The target was a tail assembly chaperone from Eubacteriales, possibly a single domain of it.

Target sequence: MMELTIKGQVYQFNFGMGFLREINKQTNMPVDGLPGVKKDVGFRYALMNLVNGDPDALVNILDVANKGQDPRVTRNILDDYIDDEDTDIDELTDTVMGFLENANATKKATNEIVETLEKEKQKMEAEEARKRELMA

Starting nanobody, numbered sequentially: QVQLVESGGGLVQAGGSLRLSCGASGTLSGNNKRGWYRQASGKQRELVASIGRLDKTKYADSVKGRFTISRDNAKNTVYLQMNSLKPEDTAVYYCKAVQYGPSGRNEYWGQGTQVTVSS

Here is the predicted structure of the unmutated complex.
């Protein structure tokens, strides 16, 4: 279980099935070919935003992961923590991603998204290398 | 549980090159953040280079342009290519891995490998 100390208070964050159910309720999308049917995509959406460096995704994920834990962190406390100049956002993001990549409930979806992003990065680097060769 | 073993250190003349390797034994998940640190005699251990998710790298200012971190996930190995070595690079070099699991965050350190750059 992940822990953060914020202004001397230790908060715990659980990336289990409770987290997965709650985060998935936040966003849904129509299913192509099945009118009136929607699928919950909230975790995948939140994860994509997190990897793209969206600090609001970080706050949202932490807020949901603390749900059901004692003490409960408020969104205002998380917002202040993210706004603090001493908070290393990159390190915090790496930590959250590390737990998501290894938690039983989230690791499959997390690793699939990371793999997809790695493939897209490789495609962009190959296209840039080809453009450089054409301009030389 | 996880053991990190550095190799490739040694004595080299200024301007030379060395390649450090850090192999991991045990259960170490892929996308874990890996890094190289160094400690010169009488000084604090400092970050040299790290590599994380999506091969995102960071370098100490003193080594930028001279050192390159890379990894081979199939071999569970991290490398530090050190070029244009200076006497100031003389230190014990340690590799570090960070592992995240349901029970928490763990840090693992290698035993260190000596790098000595003669003037």
């Amino acid at each position: 279980m992940m822990e953060l100390t914020i202004k001397g208070q230790v908060y715990q964050f659980n990336f289990g099935m409770g987290f997965l159910r709650e985060i998935n309720k936040q966003t849904n999308m129509p299913v192509d070919g099945l009118p009136g049917v929607k699928k919950d995509v909230g975790f995948r959406y939140a994860l994509m935003n997190l990897v793209n460096g969206d600090p609001d995704a970080l706050v949202n994920i932490l807020d949901v992961a603390n749900k059901g834990q004692d003490p409960r962190v408020t969104r205002n406390i998380l917002d202040d923590y993210i706004d603090d100049e001493d908070t290393d956002i990159d390190e915090l993001t790496d930590t959250v991603m590390g737990f998501l990549e290894n938690a039983n409930a989230t690791k499959k979806a997390t690793n699939e998204i990371v793999e997809t992003l790695e493939k897209e990065k490789q495609k962009m680097e190959a296209e840039e290398a080809r453009k450089r060769e054409l301009m030389a | 549980q996880v053991q990190l073993v550095e190799s490739g250190g040694g004595l080299v003349q200024a301007g030379g090159s060395l390649r450090l390797s850090c192999g991991a034994s045990g259960t170490l998940s892929g996308n874990n953040k890996r890094g190289w640190y160094r400690q010169a005699s009488g000084k604090q251990r400092e970050l040299v280079a790290s590599i994380g998710r999506l091969d995102k790298t960071k370098y100490a200012d003193s080594v930028k342009g001279r050192f390159t971190i890379s990894r081979d996930n199939a071999k569970n190995t991290v490398y530090l290519q050190m070029n244009s070595l200076k006497p100031e690079d003389t230190a014990v070099y340690y590799c570090k891995a960070v592992q995240y699991g349901p029970s928490g965050r763990n840090e693992y350190w290698g035993q260190g490998t000596q790098v000595t750059v003669s003037s």

All structures and binding outcomes here were computed predictions, and none came from an assay.

The first round made the mutations G101T+S103D in CDR3. Both original residues lay at the edge of target M1, and G101 also grazed target F99 and N102. The predicted outcome was a large improvement, and the pair was carried forward. The new side chains made only glancing contact, but binder Y100 gained hydrogen bonds to target D94 and the T95 backbone, while binder K33 traded its D94 salt bridge for packing. The loop may have settled better, though neither mutation could be credited alone.

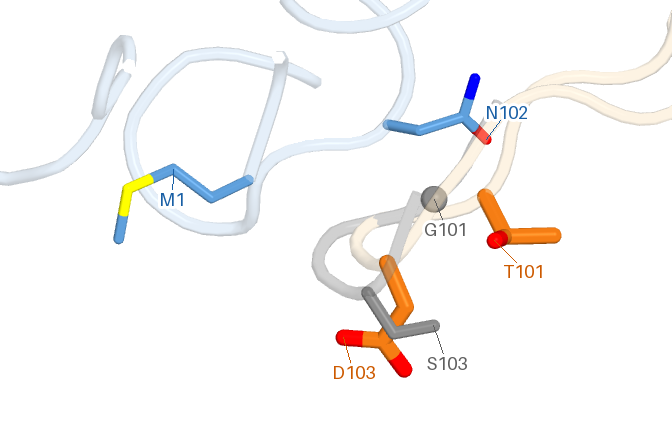
G101T+S103D near target M1 and N102, with old side chains gray, new ones orange and target residues blue. Dashes in these pictures mark polar contacts in a single prediction; a bond that most other predictions lack is treated as absent in the text.

R53I replaced a CDR2 arginine that formed salt bridges with target D94 and E101 and lay against M97. The variant was predicted to bind far less strongly than the best design so far. Isoleucine touched target M97 and V114, but the salt bridges vanished, as did binder Y100's hydrogen bonds to D94 and T95. Hydrophobic contact apparently could not replace charge pairing on this acidic patch.

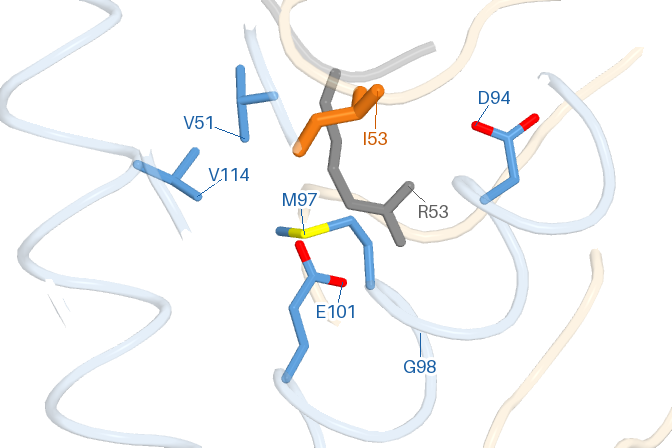
R53I with target V51, D94, M97, G98, E101 and V114.

D55G altered a CDR2 aspartate that only brushed target K121. The modelled grip loosened greatly, and no reliable pose emerged. So slight a contact did not explain the loss; glycine may have made the loop too flexible.

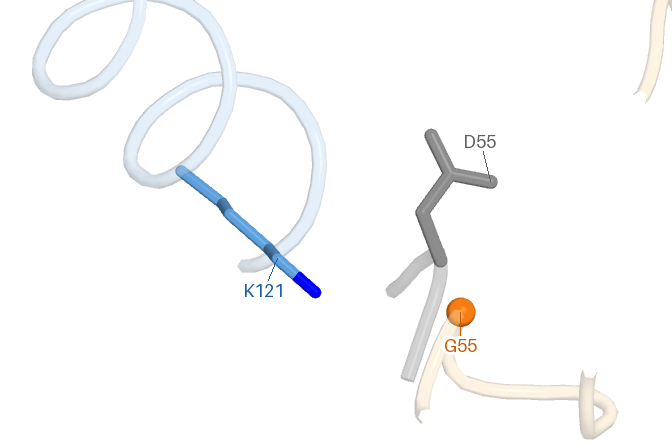
D55G beside target K121.

R105E reversed the charge of a CDR3 residue salt-bridged to target E91. Predicted binding moved sharply downward. The binder could not be placed with confidence, plausibly because an attraction to E91 had become a repulsion.

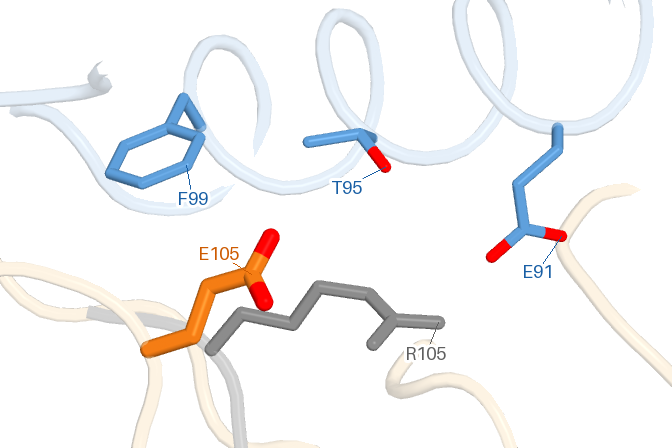
R105E with target E91, T95 and F99.

K33S shortened a CDR1 lysine that paired with target E91 and rested on D94. The computed outcome was a steep decline. No dependable complex formed, and serine probably lacked both the reach and the charge to engage those acids.

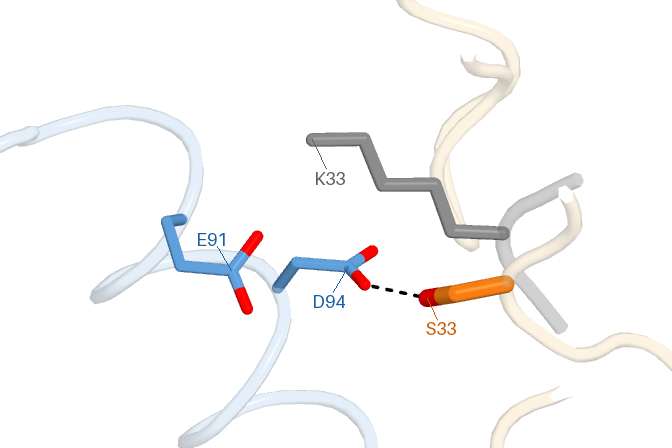
K33S near target E91 and D94.

R53I+N106Y changed the arginine bridging target D94 and E101, along with a CDR3 asparagine that had no lasting target contact. This variant was expected to bind far more weakly than the best design so far. Binder I53 kept only the packing on target M97, and Y106 found no steady partner, so the missing salt bridges again seemed the likely cause.

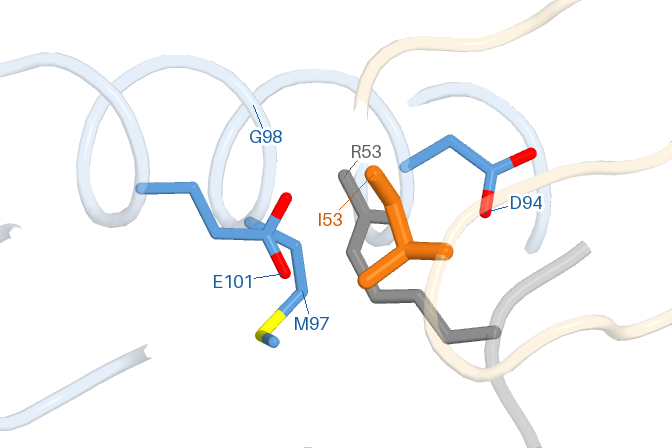
R53I with target D94, M97, G98 and E101.

The binder was next altered by V98T, at a CDR3 position that made no consistent contact with the target. Its predicted grip loosened. Threonine made none either, but binder Y100 lost hydrogen bonds to target D94 and the T95 backbone, suggesting that valine helped support the loop.

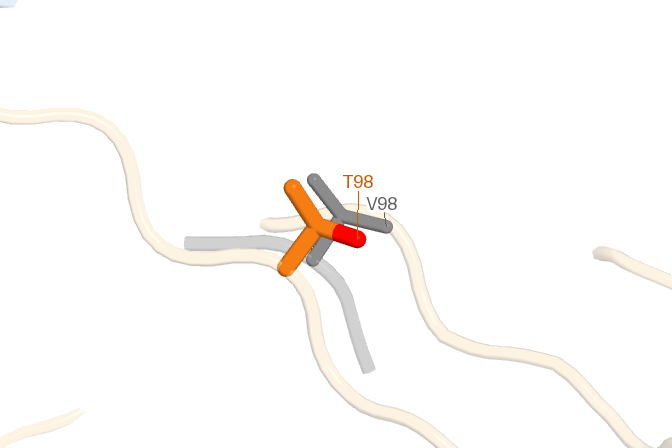
V98T, with no target residue close enough to draw.

N31Y replaced a CDR1 asparagine that hydrogen-bonded to and packed against target E101. Modelled binding fell far below that of the best design so far. There was no trustworthy pose, and the ring may have been too bulky for a site suited to a short polar group.

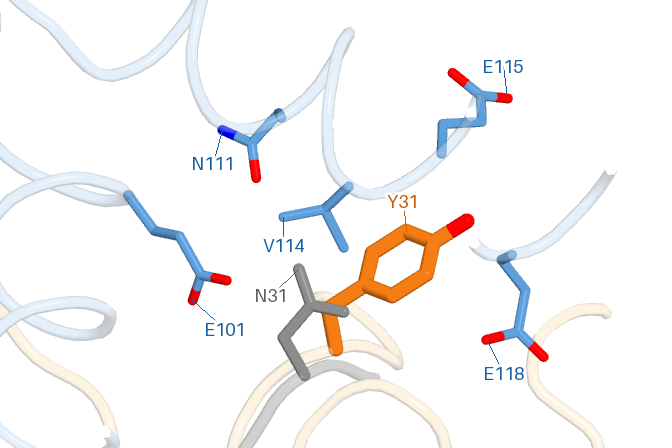
N31Y with target E101, N111, V114, E115 and E118.

R53I+T101L exchanged the arginine paired with target D94 and E101 and a threonine that skimmed target F99 and N102. The result was a large predicted decline, with no convincing pose. Since R53I had been damaging alone, the leucine's effect remained unknown.

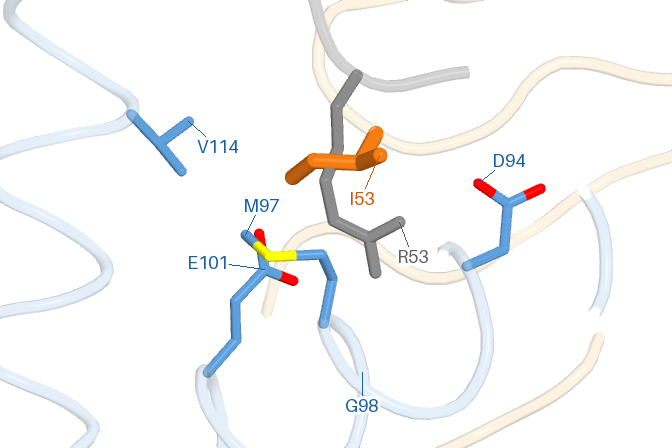
R53I near target D94, M97, G98, E101 and V114.

L54F enlarged a CDR2 leucine that sat against target L117 and E118, its backbone hydrogen-bonded to K121. The variant was predicted to bind less strongly than the best design so far. Phenylalanine kept those contacts and added packing on target V51, V114 and K121, while binder Y100 lost its bond to the T95 backbone. The wider contact may have come at the expense of fit elsewhere.

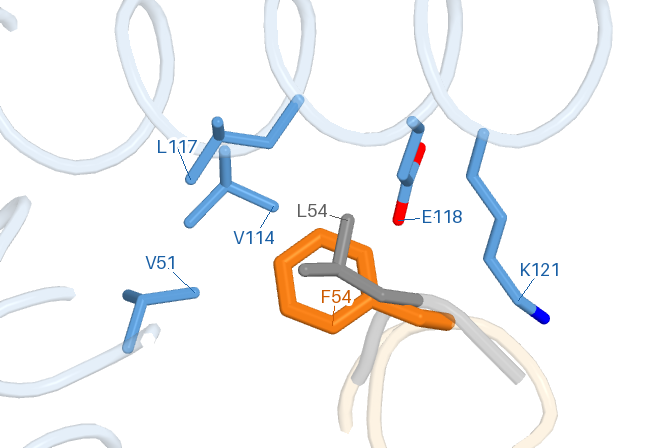
L54F among target V51, V114, L117, E118 and K121.

N31F put an aromatic ring in place of the amide bonded to target E101. The computed grip loosened greatly. Phenylalanine made no stable contact, and although binder N32 took up a hydrogen bond to E101, binder Y100 lost its bonds to D94 and T95. The neighbouring asparagine seemed a poor substitute.

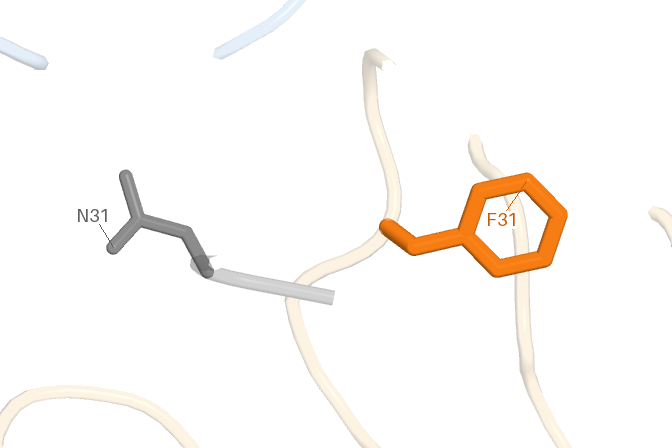
N31F, with the old binder laid onto the new pose and no target residue close enough to draw.

K33Y replaced the lysine that engaged target E91 and D94. Per the model, binding moved far downward, leaving no reliable pose. With serine and tyrosine faring alike, the lost positive charge was a likelier explanation than size.

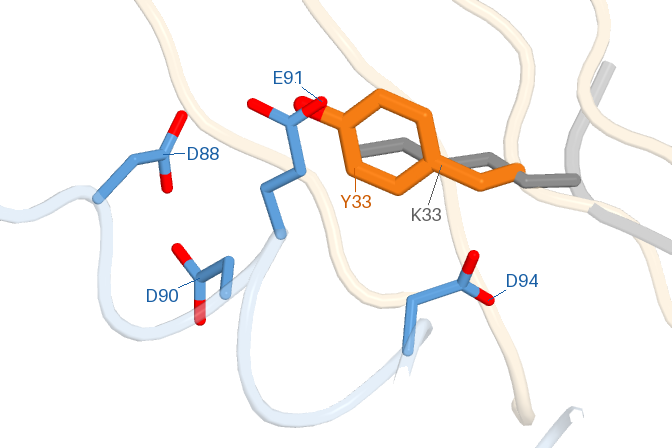
K33Y with target D88, D90, E91 and D94.

N31Q lengthened the side chain hydrogen-bonded to target E101 by one methylene. The predicted outcome was a decline. Glutamine only grazed target E101, V114 and E118, without the hydrogen bond. It cost less than either ring, but asparagine's exact reach appeared to matter.

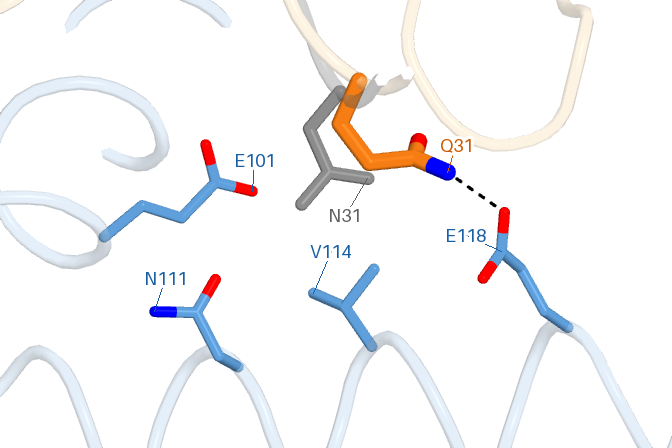
N31Q near target E101, N111, V114 and E118.

D103I changed a CDR3 aspartate in faint contact with target M1 and F99. The variant was modelled to bind far less strongly than the best design so far and had no dependable pose. Those contacts offered little explanation, though a branched hydrophobic residue may have disfavoured the loop's shape.

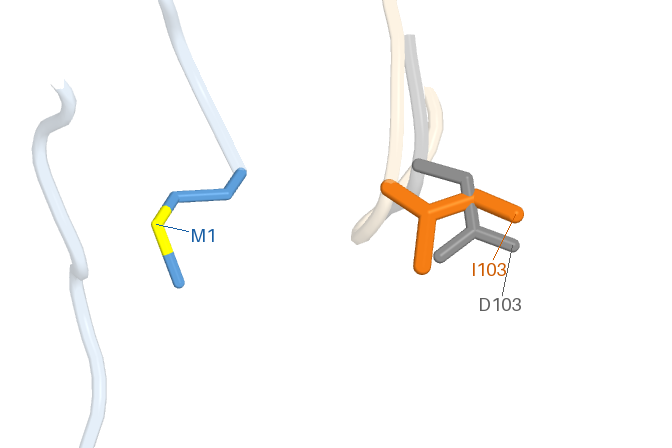
D103I beside target M1.

K33G+R53I altered two basic residues, the lysine paired with target E91 and the arginine paired with D94 and E101. The predicted grip loosened, though less severely than with R53I alone. Glycine had no steady contact, while isoleucine lay against target D94 and M97 with a backbone hydrogen bond to D94. Binder L54 left target L117, E118 and K121 for M97, and binder K56 met target D90. This shift may have partly offset the lost salt bridges.

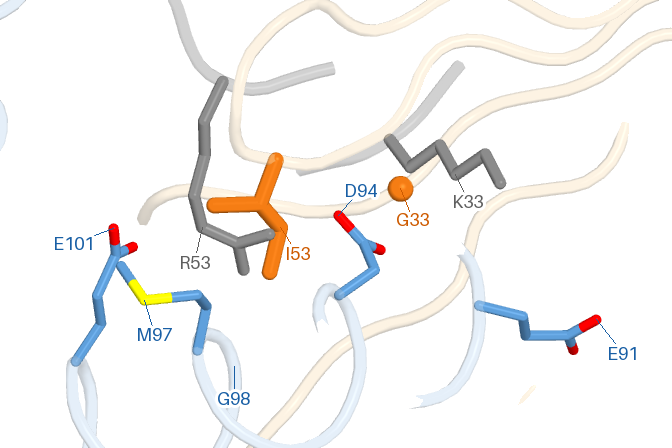
K33G+R53I with target E91, D94, M97, G98 and E101.

L28I+R53I changed a CDR1 leucine without persistent target contact and the arginine bridging target D94 and E101. Computed binding moved steeply downward. Binder I28 gained no partner, and I53 touched only target M97, consistent with the arginine's loss dominating.

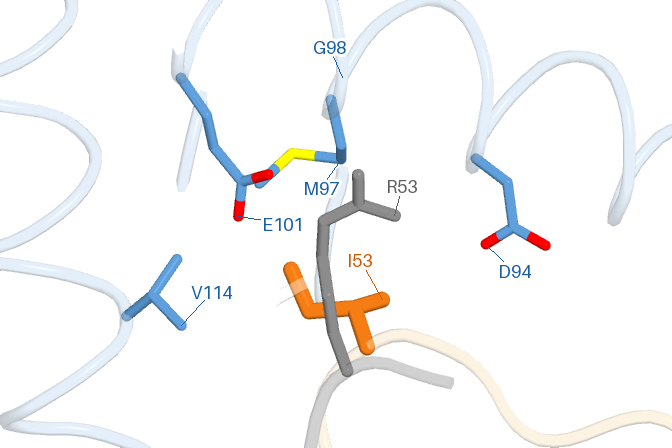
R53I beside target D94, M97, G98, E101 and V114.

G104A added a methyl group to a CDR3 glycine that brushed target F99. The predicted outcome was a large improvement, and the mutation was carried forward. Alanine itself still only grazed F99, but binder R105 now packed against that ring, and binder Y100 exchanged a hydrogen bond to target T95 for one to the D94 backbone. Alanine probably steadied the loop in a shape that presented its neighbours well.

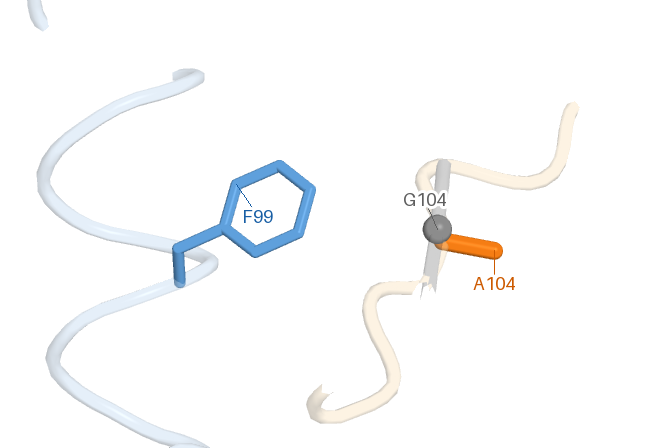
G104A beside target F99.

Y100F removed the hydroxyl from a CDR3 tyrosine that hydrogen-bonded to target D94, lay across T95, G98 and F99, and made a backbone hydrogen bond to N102. The variant was predicted to bind about as strongly as the best design so far and was not kept. Phenylalanine lost the hydrogen bonds but retained the packing and extended it to target N102, suggesting that the ring mattered more than the hydroxyl.

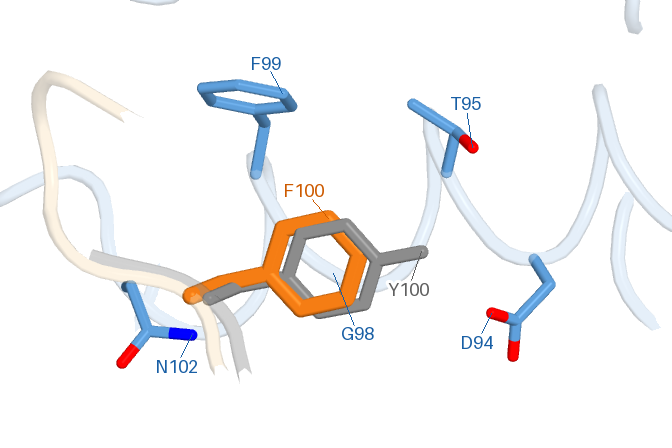
Y100F with target D94, T95, G98, F99 and N102.

The best design overall carried G101T+S103D+G104A and was predicted to bind far better than the start, with a confidently modelled interface.

Final sequence: QVQLVESGGGLVQAGGSLRLSCGASGTLSGNNKRGWYRQASGKQRELVASIGRLDKTKYADSVKGRFTISRDNAKNTVYLQMNSLKPEDTAVYYCKAVQYTPDARNEYWGQGTQVTVSS

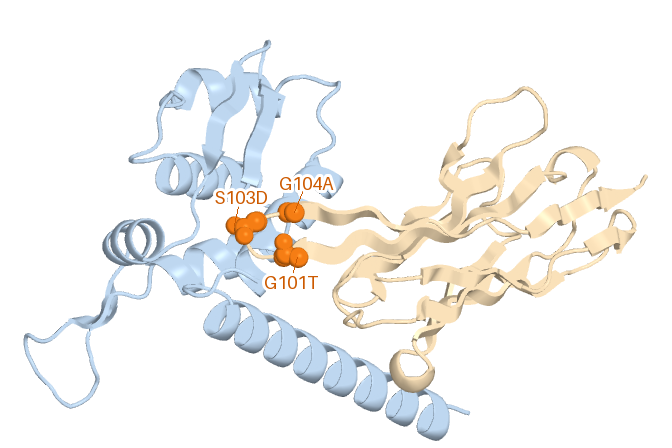
The final complex, with the target pale blue, the binder pale orange and side chains that differ from the start as orange spheres.

The predictions favoured a binder that met the target's acidic helix with long, positive side chains: K33 and R105 at target E91, and R53 at D94 and E101. Binder K56 also paired with target D90 but was never varied. Around these, they preferred a short amide at binder position 31 for target E101 and leucine at 54 against L117 and E118. Either tyrosine or phenylalanine served at binder position 100, over target T95, G98 and F99.

The predicted gains came from CDR3 residues that hardly touched the target, T101 with D103 and then A104, probably through loop shape. They flanked binder P102, whose backbone bonded to that of target M1. The predictions argued against removing or reversing the tested positive charges, enlarging binder positions 31 or 54, and assuming that binder D55, V98 or D103 was free to change because it made little contact.